# Interface edits in a nanobody against a PemK/MazF family toxin

The target is a type II toxin-antitoxin system PemK/MazF family toxin from Ellagibacter.

Target sequence: MICEQGEVLYVDFEPHVGHEPAKYRPAIVLSADAFNRVSSMTVVAPITSTDNGYPMHSKIDCEDVSGFACVEQMKAVDLNARKCKHVGYAEEQQMNALLSLAGAVFGI

Starting nanobody, numbered sequentially like the target: QVQLQESGGGLVQAGGSLRLSCAASGHTSSLGSVGWFRQAPGKEREFVGAIYLIRGTTSYADSVKDRFTISRDNAKNTVYLEMNNLKPEDTAVYYCAASEKKLSKLYNQEKYEYWGQGTQVTVSS

Structure prediction before any mutation:
């Protein structure tokens, strides 16, 4: 599965053995489409429902998912090795704000 | 631009099944989302379900979940609404709608740029 930038997913970040249920958490794809096509890894940021007012948190609304992408917690994951459930796509202006914030993390 | 044409409506007995088609023509490669809406006499138009054309992810109103299924045939530029276990309250004019965007809220009818003419579905008891 090749994800697109701005895609919102539920991802099971925990490896499970045997009968343990999936522990889905919402996340948003930050990595660019070109990167996603050539890499086994995808860069995502988790979405929290809590508004802590942190400057590194950016609002995301997508279908039933409403919350804040935590840019400071972005990480590379292999989504093919994990259980995932596609939700939809972030609103374009919210995604632009999120990418601007992610760029600021790297001083760009 | 894009034109949409619904077909497959008609009269069906309660408990029956019907499949609606939404055929798209024109600049169809620009489409990202397709939704189905319905309007019963004297009521506001309401969301039924929708699909992201490329990903294939679907979303449904609670009232039709598990009875209705949306699918697509991108080669024919057609989206289908399979309606099973139909009830008299499903009686309405059914509209397909499309947006060039992968909408963040598929149920929001105001975000759809293109609309079909509608097809009547009547469910008799």
């Amino acid at each position: 599965m090749i994800c697109e930038q701005g895609e919102v997913l539920y991802v099971d970040f925990e490896p499970h053995v045997g009968h343990e249920p999936a522990k889905y958490r919402p996340a948003i794809v930050l990595s660019a489409d070109a990167f996603n096509r050539v890499s086994s890894m995808t860069v995502v940021a988790p979405i929290t429902s809590t508004d802590n007012g942190y400057p590194m948190h950016s609002k995301i609304d997508c279908e039933d998912v409403s919350g804040f992408a935590c840019v400071e917690q972005m990480k590379a994951v292999d989504l093919n090795a994990r259980k995932c459930k596609h939700v939809g796509y972030a609103e374009e202006q919210q995604m632009n704000a999120l990418l601007s914030l992610a760029g600021a993390v790297f001083g760009i | 631009q894009v034109q949409l044409q619904e077909s497959g409506g008609g009269l069906v007995q309660a408990g029956g099944s019907l499949r609606l088609s939404c055929a798209a023509s024109g600049h169809t490669s620009s489409l990202g989302s397709v939704g189905w809406f319905r309007q019963a006499p004297g009521k506001e138009r309401e969301f039924v379900g929708a699909i992201y054309l490329i990903r294939g992810t679907t979303s449904y109103a609670d009232s039709v979940k598990d009875r209705f299924t949306i699918s697509r045939d991108n080669a024919k530029n057609t989206v289908y609404l399979e309606m099973n276990n139909l009830k008299p309250e499903d009686t309405a004019v059914y509209y397909c709608a499309a947006s060039e965007k992968k909408l963040s809220k598929l149920y929001n009818q105001e975000k759809y740029e293109y609309w079909g003419q509608g097809t009547q579905v009547t469910v008799s008891s």

All structures and effects on binding described here are a computer model's plausible estimates, and none has been measured.

## The CDR3 contacts

The first design carries p.Ser104Thr/p.Leu106Asn. The binder's Ser104 forms a backbone-to-backbone hydrogen bond with the target's Glu63 and lies against Ala90 and Glu91, while its Leu106 rests on Glu63 and hydrogen-bonds to it through the backbone. By the score, the design is far inferior to the starting nanobody, and no reliable pose emerges. A branch at 104 or a polar group at 106 could disturb the loop, but the two effects cannot be separated.

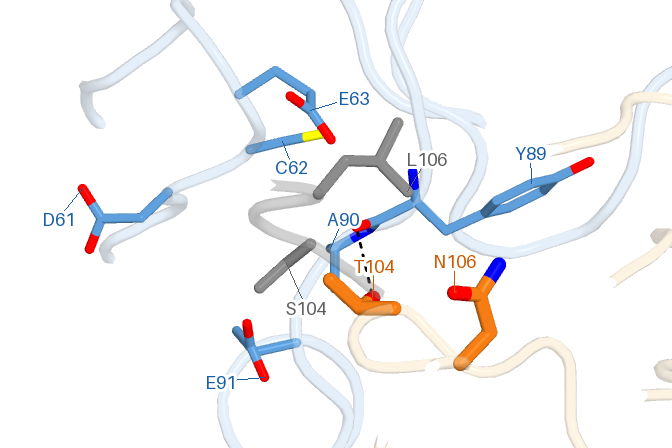
The edits p.Ser104Thr/p.Leu106Asn near the target's Glu63, Ala90 and Glu91, with old side chains in gray, new ones in orange and target residues in blue. Dashes in these pictures mark polar contacts in a single prediction; the text follows the consensus of the predictions, so the two can differ.

The edit p.Lys102Phe replaces a lysine that forms a salt bridge with the target's Glu4 and leans on Tyr89. This design is also far inferior to the start, and the model cannot place it with confidence. Phenylalanine might pack against a tyrosine but offers no charge to a glutamate, so the salt bridge probably matters.

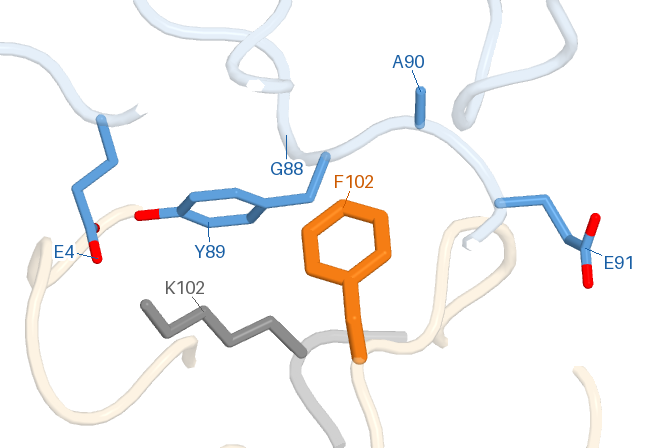
The edit p.Lys102Phe, overlaid on the earlier pose, near the target's Glu4 and Tyr89.

## CDR2 and CDR3 around the target's Glu63 and Tyr89

In CDR2, p.Ser59His changes a serine that hydrogen-bonds to the target's Glu63. The result is superior by the score and becomes the best design so far. His59 packs against the target's Glu63 and Val87 and hydrogen-bonds to the Val87 backbone. The longer, polar side chain apparently spans two stretches of the target where serine reaches only one.

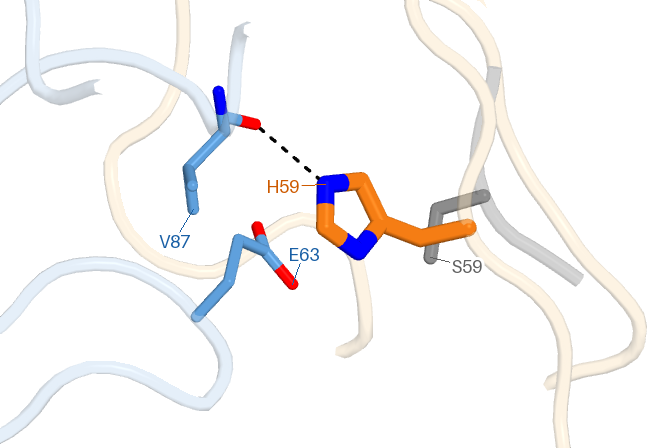
The edit p.Ser59His beside the target's Glu63 and Val87.

With His59 in place, the next design adds p.Tyr52Leu/p.Leu103Tyr. The binder's Tyr52 lies over the target's Gly88 and Tyr89, whereas its Leu103 only grazes Glu63 and Tyr89. The pair is far inferior to the best design so far and yields no dependable pose. Leucine may cover the strand less well than a flat ring, or the new tyrosine may crowd the interface.

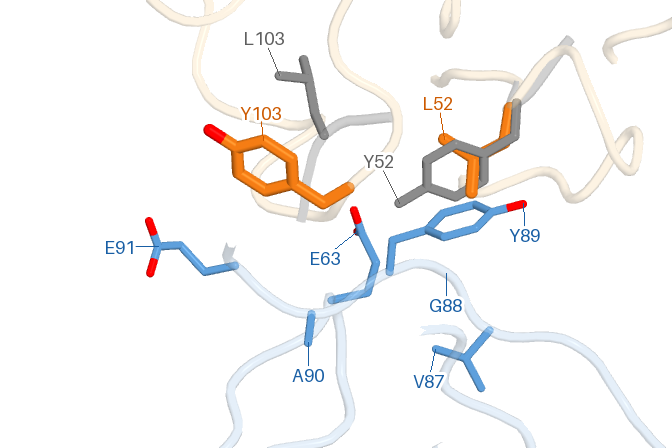
The edits p.Tyr52Leu/p.Leu103Tyr, overlaid on the earlier pose, near the target's Glu63, Gly88 and Tyr89.

The combination p.Tyr52Arg/p.Ser104Tyr replaces the same ring, along with the serine that holds the backbone of the target's Glu63 and touches Glu91. Again the score marks the design as far inferior, and its placement is uncertain. Both designs lacking Tyr52 fare badly, which suggests that the ring is useful, although each carries a second edit.

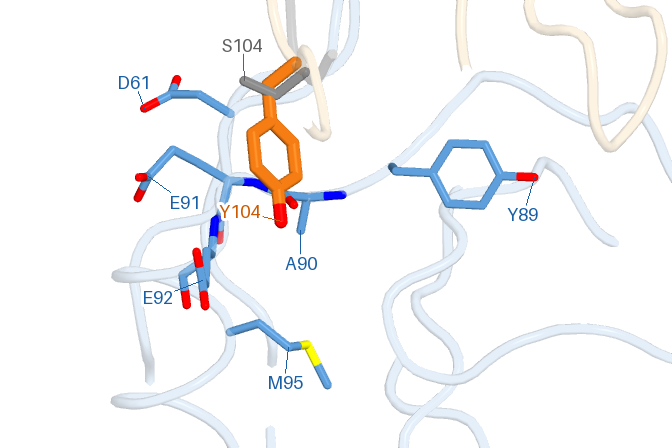
The edit p.Ser104Tyr, overlaid on the earlier pose, near the target's Asp61, Ala90 and Glu91.

In p.Ser104Gly/p.Leu106Val, both CDR3 residues whose backbones bond to the target's Glu63 become smaller. The design is far inferior to the best design so far, with no trustworthy pose. Glycine adds flexibility and valine shortens the side chain resting on the glutamate, so either might unsettle this backbone pairing.

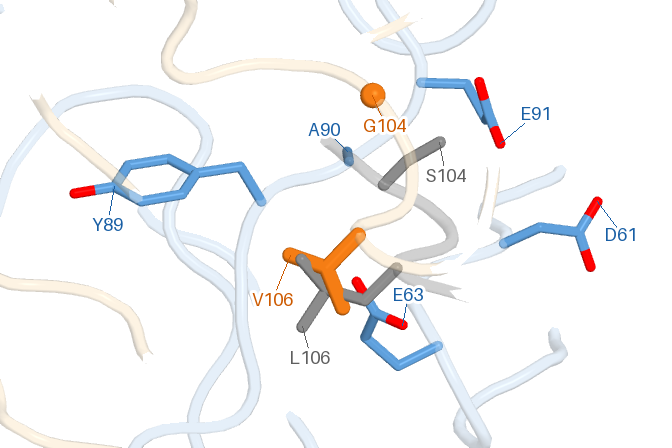
The edits p.Ser104Gly/p.Leu106Val near the target's Asp61, Glu63 and Glu91.

## The target's N-terminal segment and the binder's CDR1

The edits p.Arg55Asn/p.Lys102Leu remove two positive charges. The binder's Arg55 forms a salt bridge with the target's Glu7, hydrogen-bonds to the Ile2 backbone and touches His86, while its Lys102 engages Glu4 and Tyr89. By the score the outcome is far inferior, and the model settles on no convincing complex. Losing Lys102 could be enough to explain this, so little can be concluded about Asn55.

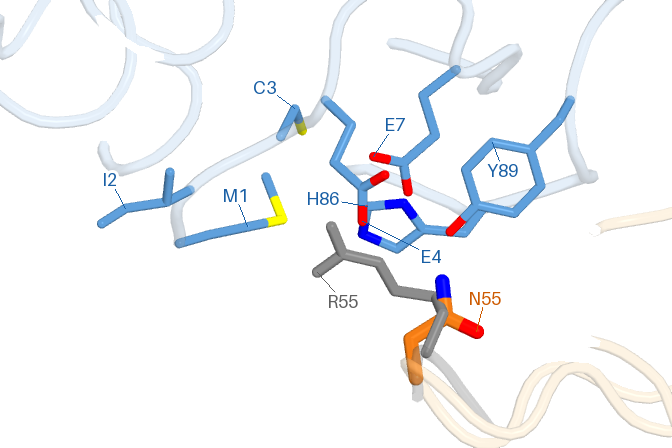
The edit p.Arg55Asn, overlaid on the earlier pose, near the target's Ile2, Glu7 and His86.

The design p.Gly32Asn/p.Ile54Arg alters a CDR1 residue and a CDR2 residue, neither in steady contact with the target. It proves superior by the score, and both edits join His59 in the best design so far. Arg54 forms salt bridges with the target's Glu4 and Glu7, packs against Glu4 and hydrogen-bonds to the Ile2 backbone. The binder's Tyr52 also gains contact with the target's Glu63, while Asn32 makes no lasting contact. Charge pairing with the acidic N-terminal segment is a plausible explanation, though this design alone cannot divide the credit.

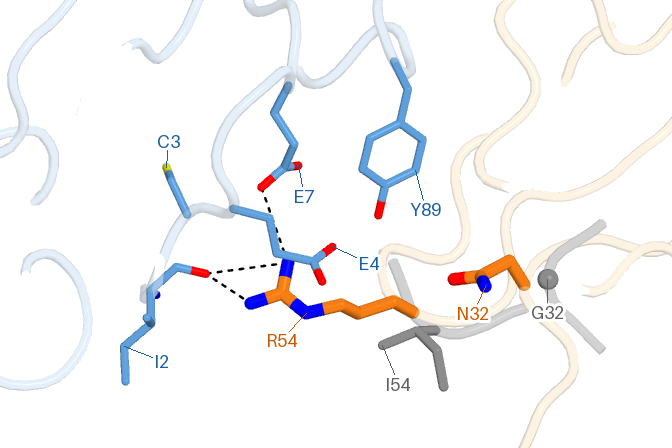
The edits p.Gly32Asn/p.Ile54Arg, shown with the target's Ile2, Glu4 and Glu7.

Next door, p.Arg55Gln replaces an arginine that now touches the target's Met1 and His86 and keeps its salt bridge with Glu7. The score puts the design about level with the best design so far, which stays unchanged. Gln55 hydrogen-bonds to the target's Glu7, His86 and Tyr89 and packs against the two rings. These bonds seem to compensate for the lost charge, perhaps because Arg54 already pairs with Glu7.

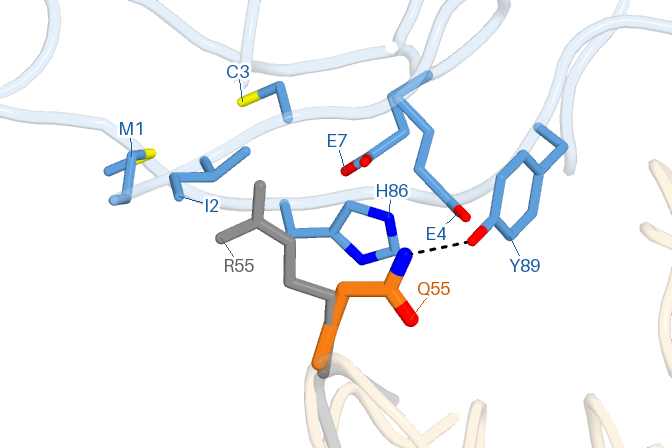
The edit p.Arg55Gln among the target's Glu7, His86 and Tyr89.

The CDR1 edit p.Val34Met concerns a residue with no stable target contact. The design is essentially equal by the score and is not carried forward. Met34 also stays clear of the target, which probably explains the indifference, although the binder's Ser104 loses its contact with the target's Ala90.

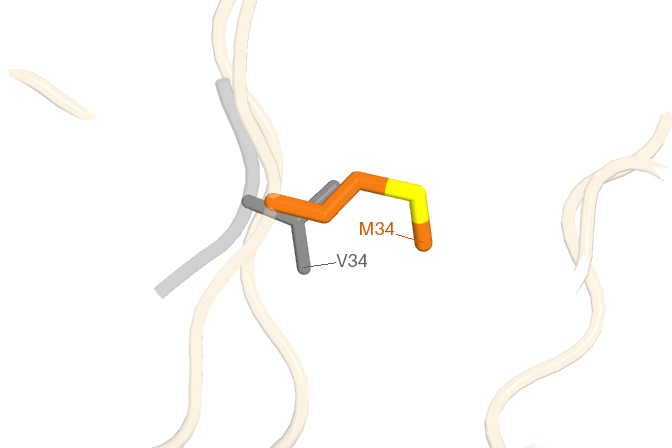
The edit p.Val34Met, with no target residue near enough to be drawn.

## CDR2 and CDR3 at the target's Glu4, Glu7 and Glu63

In p.His59Glu/p.Lys102Ile, the binder gives up the histidine that meets the target's Glu63 and Val87 backbone, and the lysine that meets Glu4 and Tyr89. This design is far inferior by the score and has no well-defined pose. A glutamate at 59 may be repelled by the target's Glu63, and isoleucine cannot form the Glu4 salt bridge. Either could be responsible.

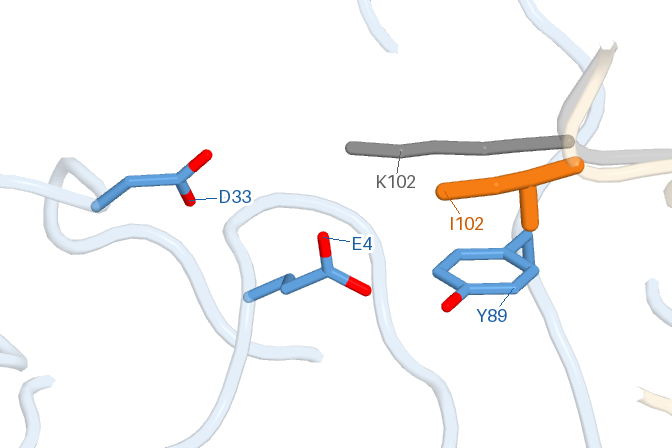
The edit p.Lys102Ile, overlaid on the earlier pose, near the target's Glu4 and Tyr89.

The reversion p.Arg54Ile keeps Asn32 but removes the arginine bonded to the target's Glu4, Glu7 and Ile2 backbone. It is inferior to the best design so far. Ile54 has no steady contact, and the binder's Tyr52 loses its contact with the target's Glu63, though His59 gains one with Val87. This comparison isolates Arg54 as a real contributor in the model, most likely through its charge and reach.

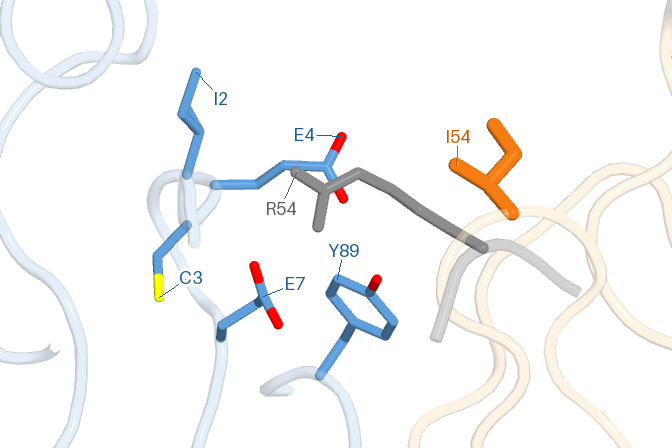
The edit p.Arg54Ile near the target's Ile2, Glu4 and Glu7.

Another reversion, p.His59Ser, takes away the ring that rests on the target's Glu63 and bonds to the Val87 backbone. By the score, the design is inferior. Ser59 regains its hydrogen bond to the target's Glu63 but does not reach Val87, and the binder's Tyr52 again parts from Glu63. Histidine is thus preferred with or without Arg54, presumably for its longer span.

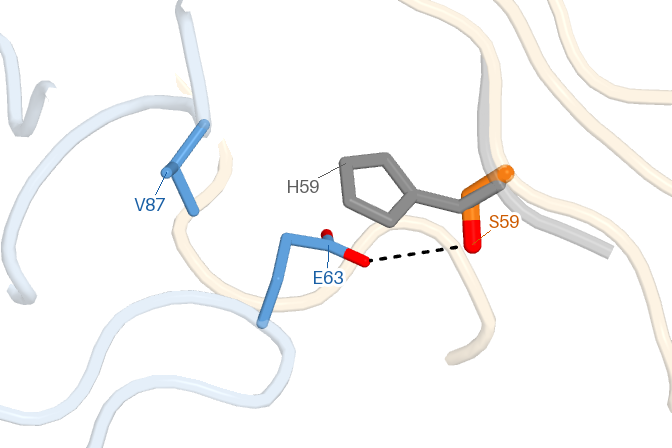
The edit p.His59Ser beside the target's Glu63 and Val87.

## The target's His86 to Glu91 stretch and its neighbours

The pair p.Leu31Ile/p.Arg55Gln changes a CDR1 leucine without steady contacts and the arginine that meets the target's Met1, Glu7 and His86. The score barely distinguishes it from the best design so far, and neither edit is kept. Ile31 remains out of contact. Gln55 hydrogen-bonds to the target's His86 and Tyr89, and the binder's Thr57 gains a bond to the His86 backbone. No bond links Gln55 to the target's Glu7 here, suggesting that this link is dispensable.

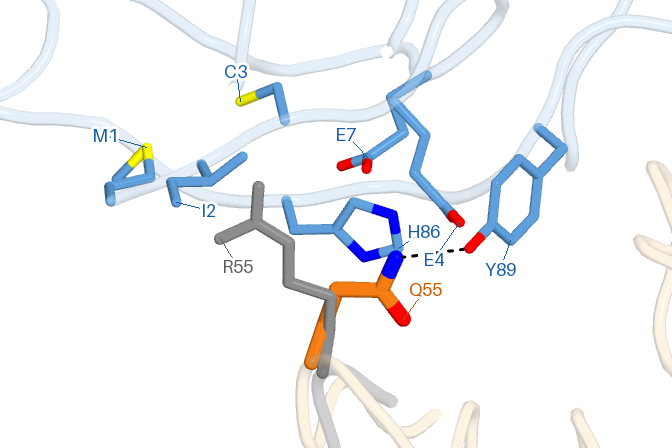
The edit p.Arg55Gln near the target's Glu7, His86 and Tyr89.

The single edit p.Ser104His replaces the serine that pairs with the backbone of the target's Glu63 and touches Ala90 and Glu91. The design is comparable by the score, so serine stays. His104 preserves all these contacts and also reaches the target's Asp61. Position 104 therefore need not be small, and its main role is probably the backbone bond. The earlier paired edits involving it may owe their outcomes to the changes at 52 or 106.

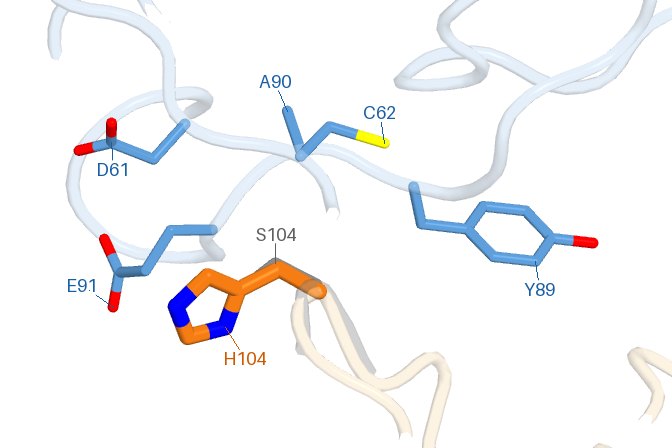
The edit p.Ser104His near the target's Asp61, Ala90 and Glu91.

With p.Lys102Arg, the lysine contacting the target's Glu4 and Tyr89 becomes another positive residue. The score rates the design inferior to the best design so far. Arg102 keeps both contacts and adds a hydrogen bond to the backbone of the target's Gln5. However, the binder's Arg54 loses its bonds to the target's Ile2 and Glu7, and its Tyr52 loses contact with Glu63. Charge alone appears insufficient: the bulkier group may disturb Arg54, which shares the same glutamate.

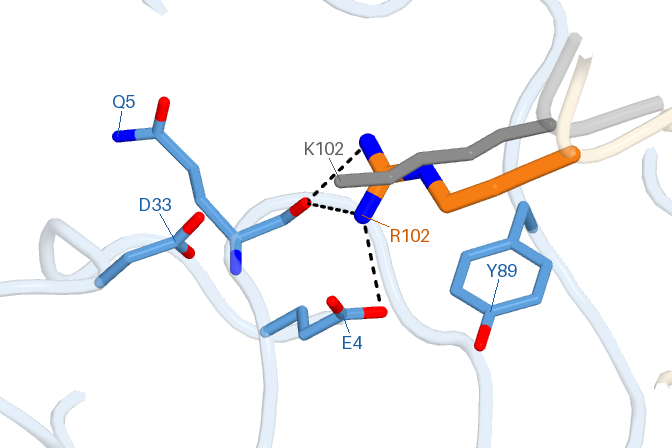
The edit p.Lys102Arg near the target's Glu4, Gln5 and Tyr89.

The edit p.Thr57Ile changes a CDR2 threonine that hydrogen-bonds to the target's His86 and lies against His86 and Val87. The resulting design is far inferior by the score. Ile57 still touches the target's His86 but has no hydroxyl to bond with it. The binder's Arg54 loses its bonds to the target's Ile2 and Glu7, and its Tyr52 loses contact with Glu63. New contacts from the binder's Arg55 to the target's Glu4 and His86, and from His59 to Val87, do not make up for this. The small, polar threonine probably helps to seat the whole loop.

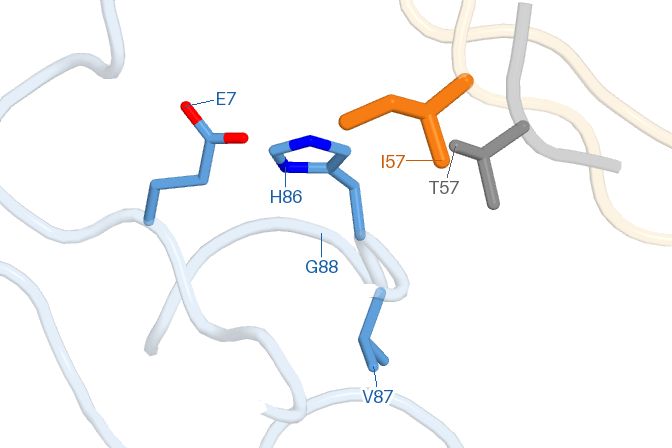
The edit p.Thr57Ile beside the target's His86 and Val87.

The design p.Ser33Ala/p.Arg55Gln alters a CDR1 serine with no persistent contact, together with the arginine next to the target's Met1, Glu7 and His86. It is on a par with the best design so far by the score and is not adopted. Ala33 does not engage the target, while Gln55 hydrogen-bonds to the target's Glu7, His86 and Tyr89. Once more, glutamine appears to be an even exchange for arginine.

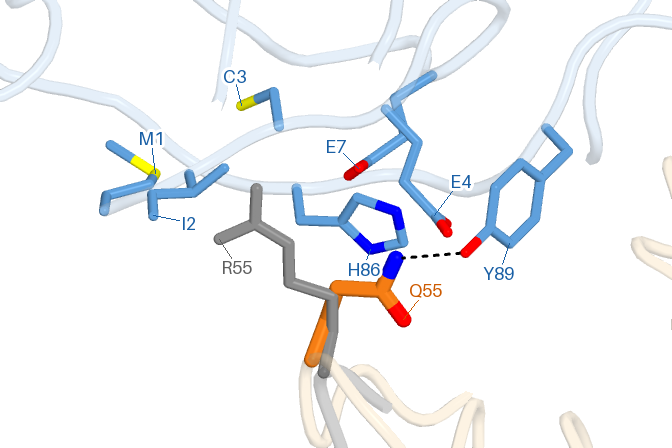
The edit p.Arg55Gln, shown with the target's Glu7, His86 and Tyr89.

## The interface as a whole

The best design overall carries p.Gly32Asn/p.Ile54Arg/p.Ser59His. It is far superior to the starting nanobody by the score, and its interface is predicted with moderate confidence.

Final sequence: QVQLQESGGGLVQAGGSLRLSCAASGHTSSLNSVGWFRQAPGKEREFVGAIYLRRGTTHYADSVKDRFTISRDNAKNTVYLEMNNLKPEDTAVYYCAASEKKLSKLYNQEKYEYWGQGTQVTVSS

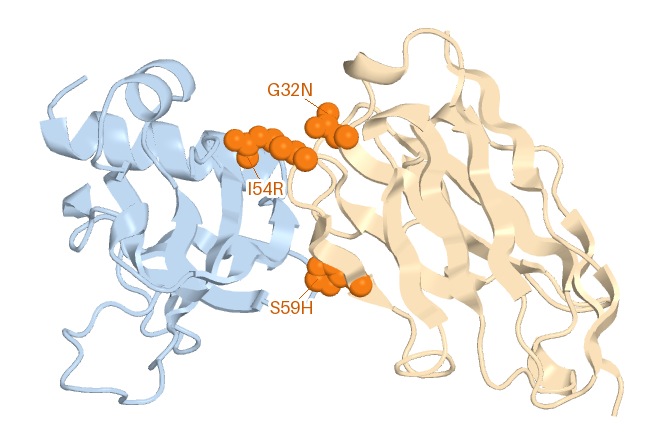
The whole final complex, with the target in pale blue, the binder in pale orange and side chains that differ from the start as orange spheres.

The predictions favor a binder that meets the target's acidic N-terminal segment with well-placed positive charges: arginine at binder position 54 for Glu4 and Glu7, and lysine at 102 for Glu4. Along the target's His86 to Tyr89 strand, they favor threonine at 57 to bond with His86, and histidine at 59 to span the Val87 backbone and Glu63. Position 55 accepts arginine or glutamine, both long hydrogen-bond donors.

The binder's Tyr52 and Leu106 seem worth keeping for their packing, although neither is tested alone. Position 104 accepts serine or histidine, each preserving the backbone bond to the target's Glu63. The CDR1 positions tried make no steady contact and show no benefit of their own.

The predictions argue against hydrophobic residues at binder position 102, and less strongly against arginine there. They also disfavor isoleucine at 54 or 57 and, more tentatively, a negative charge at 59. Above all, they discourage edits that gain a local contact while pulling the binder's Arg54 away from the target's Ile2 and Glu7.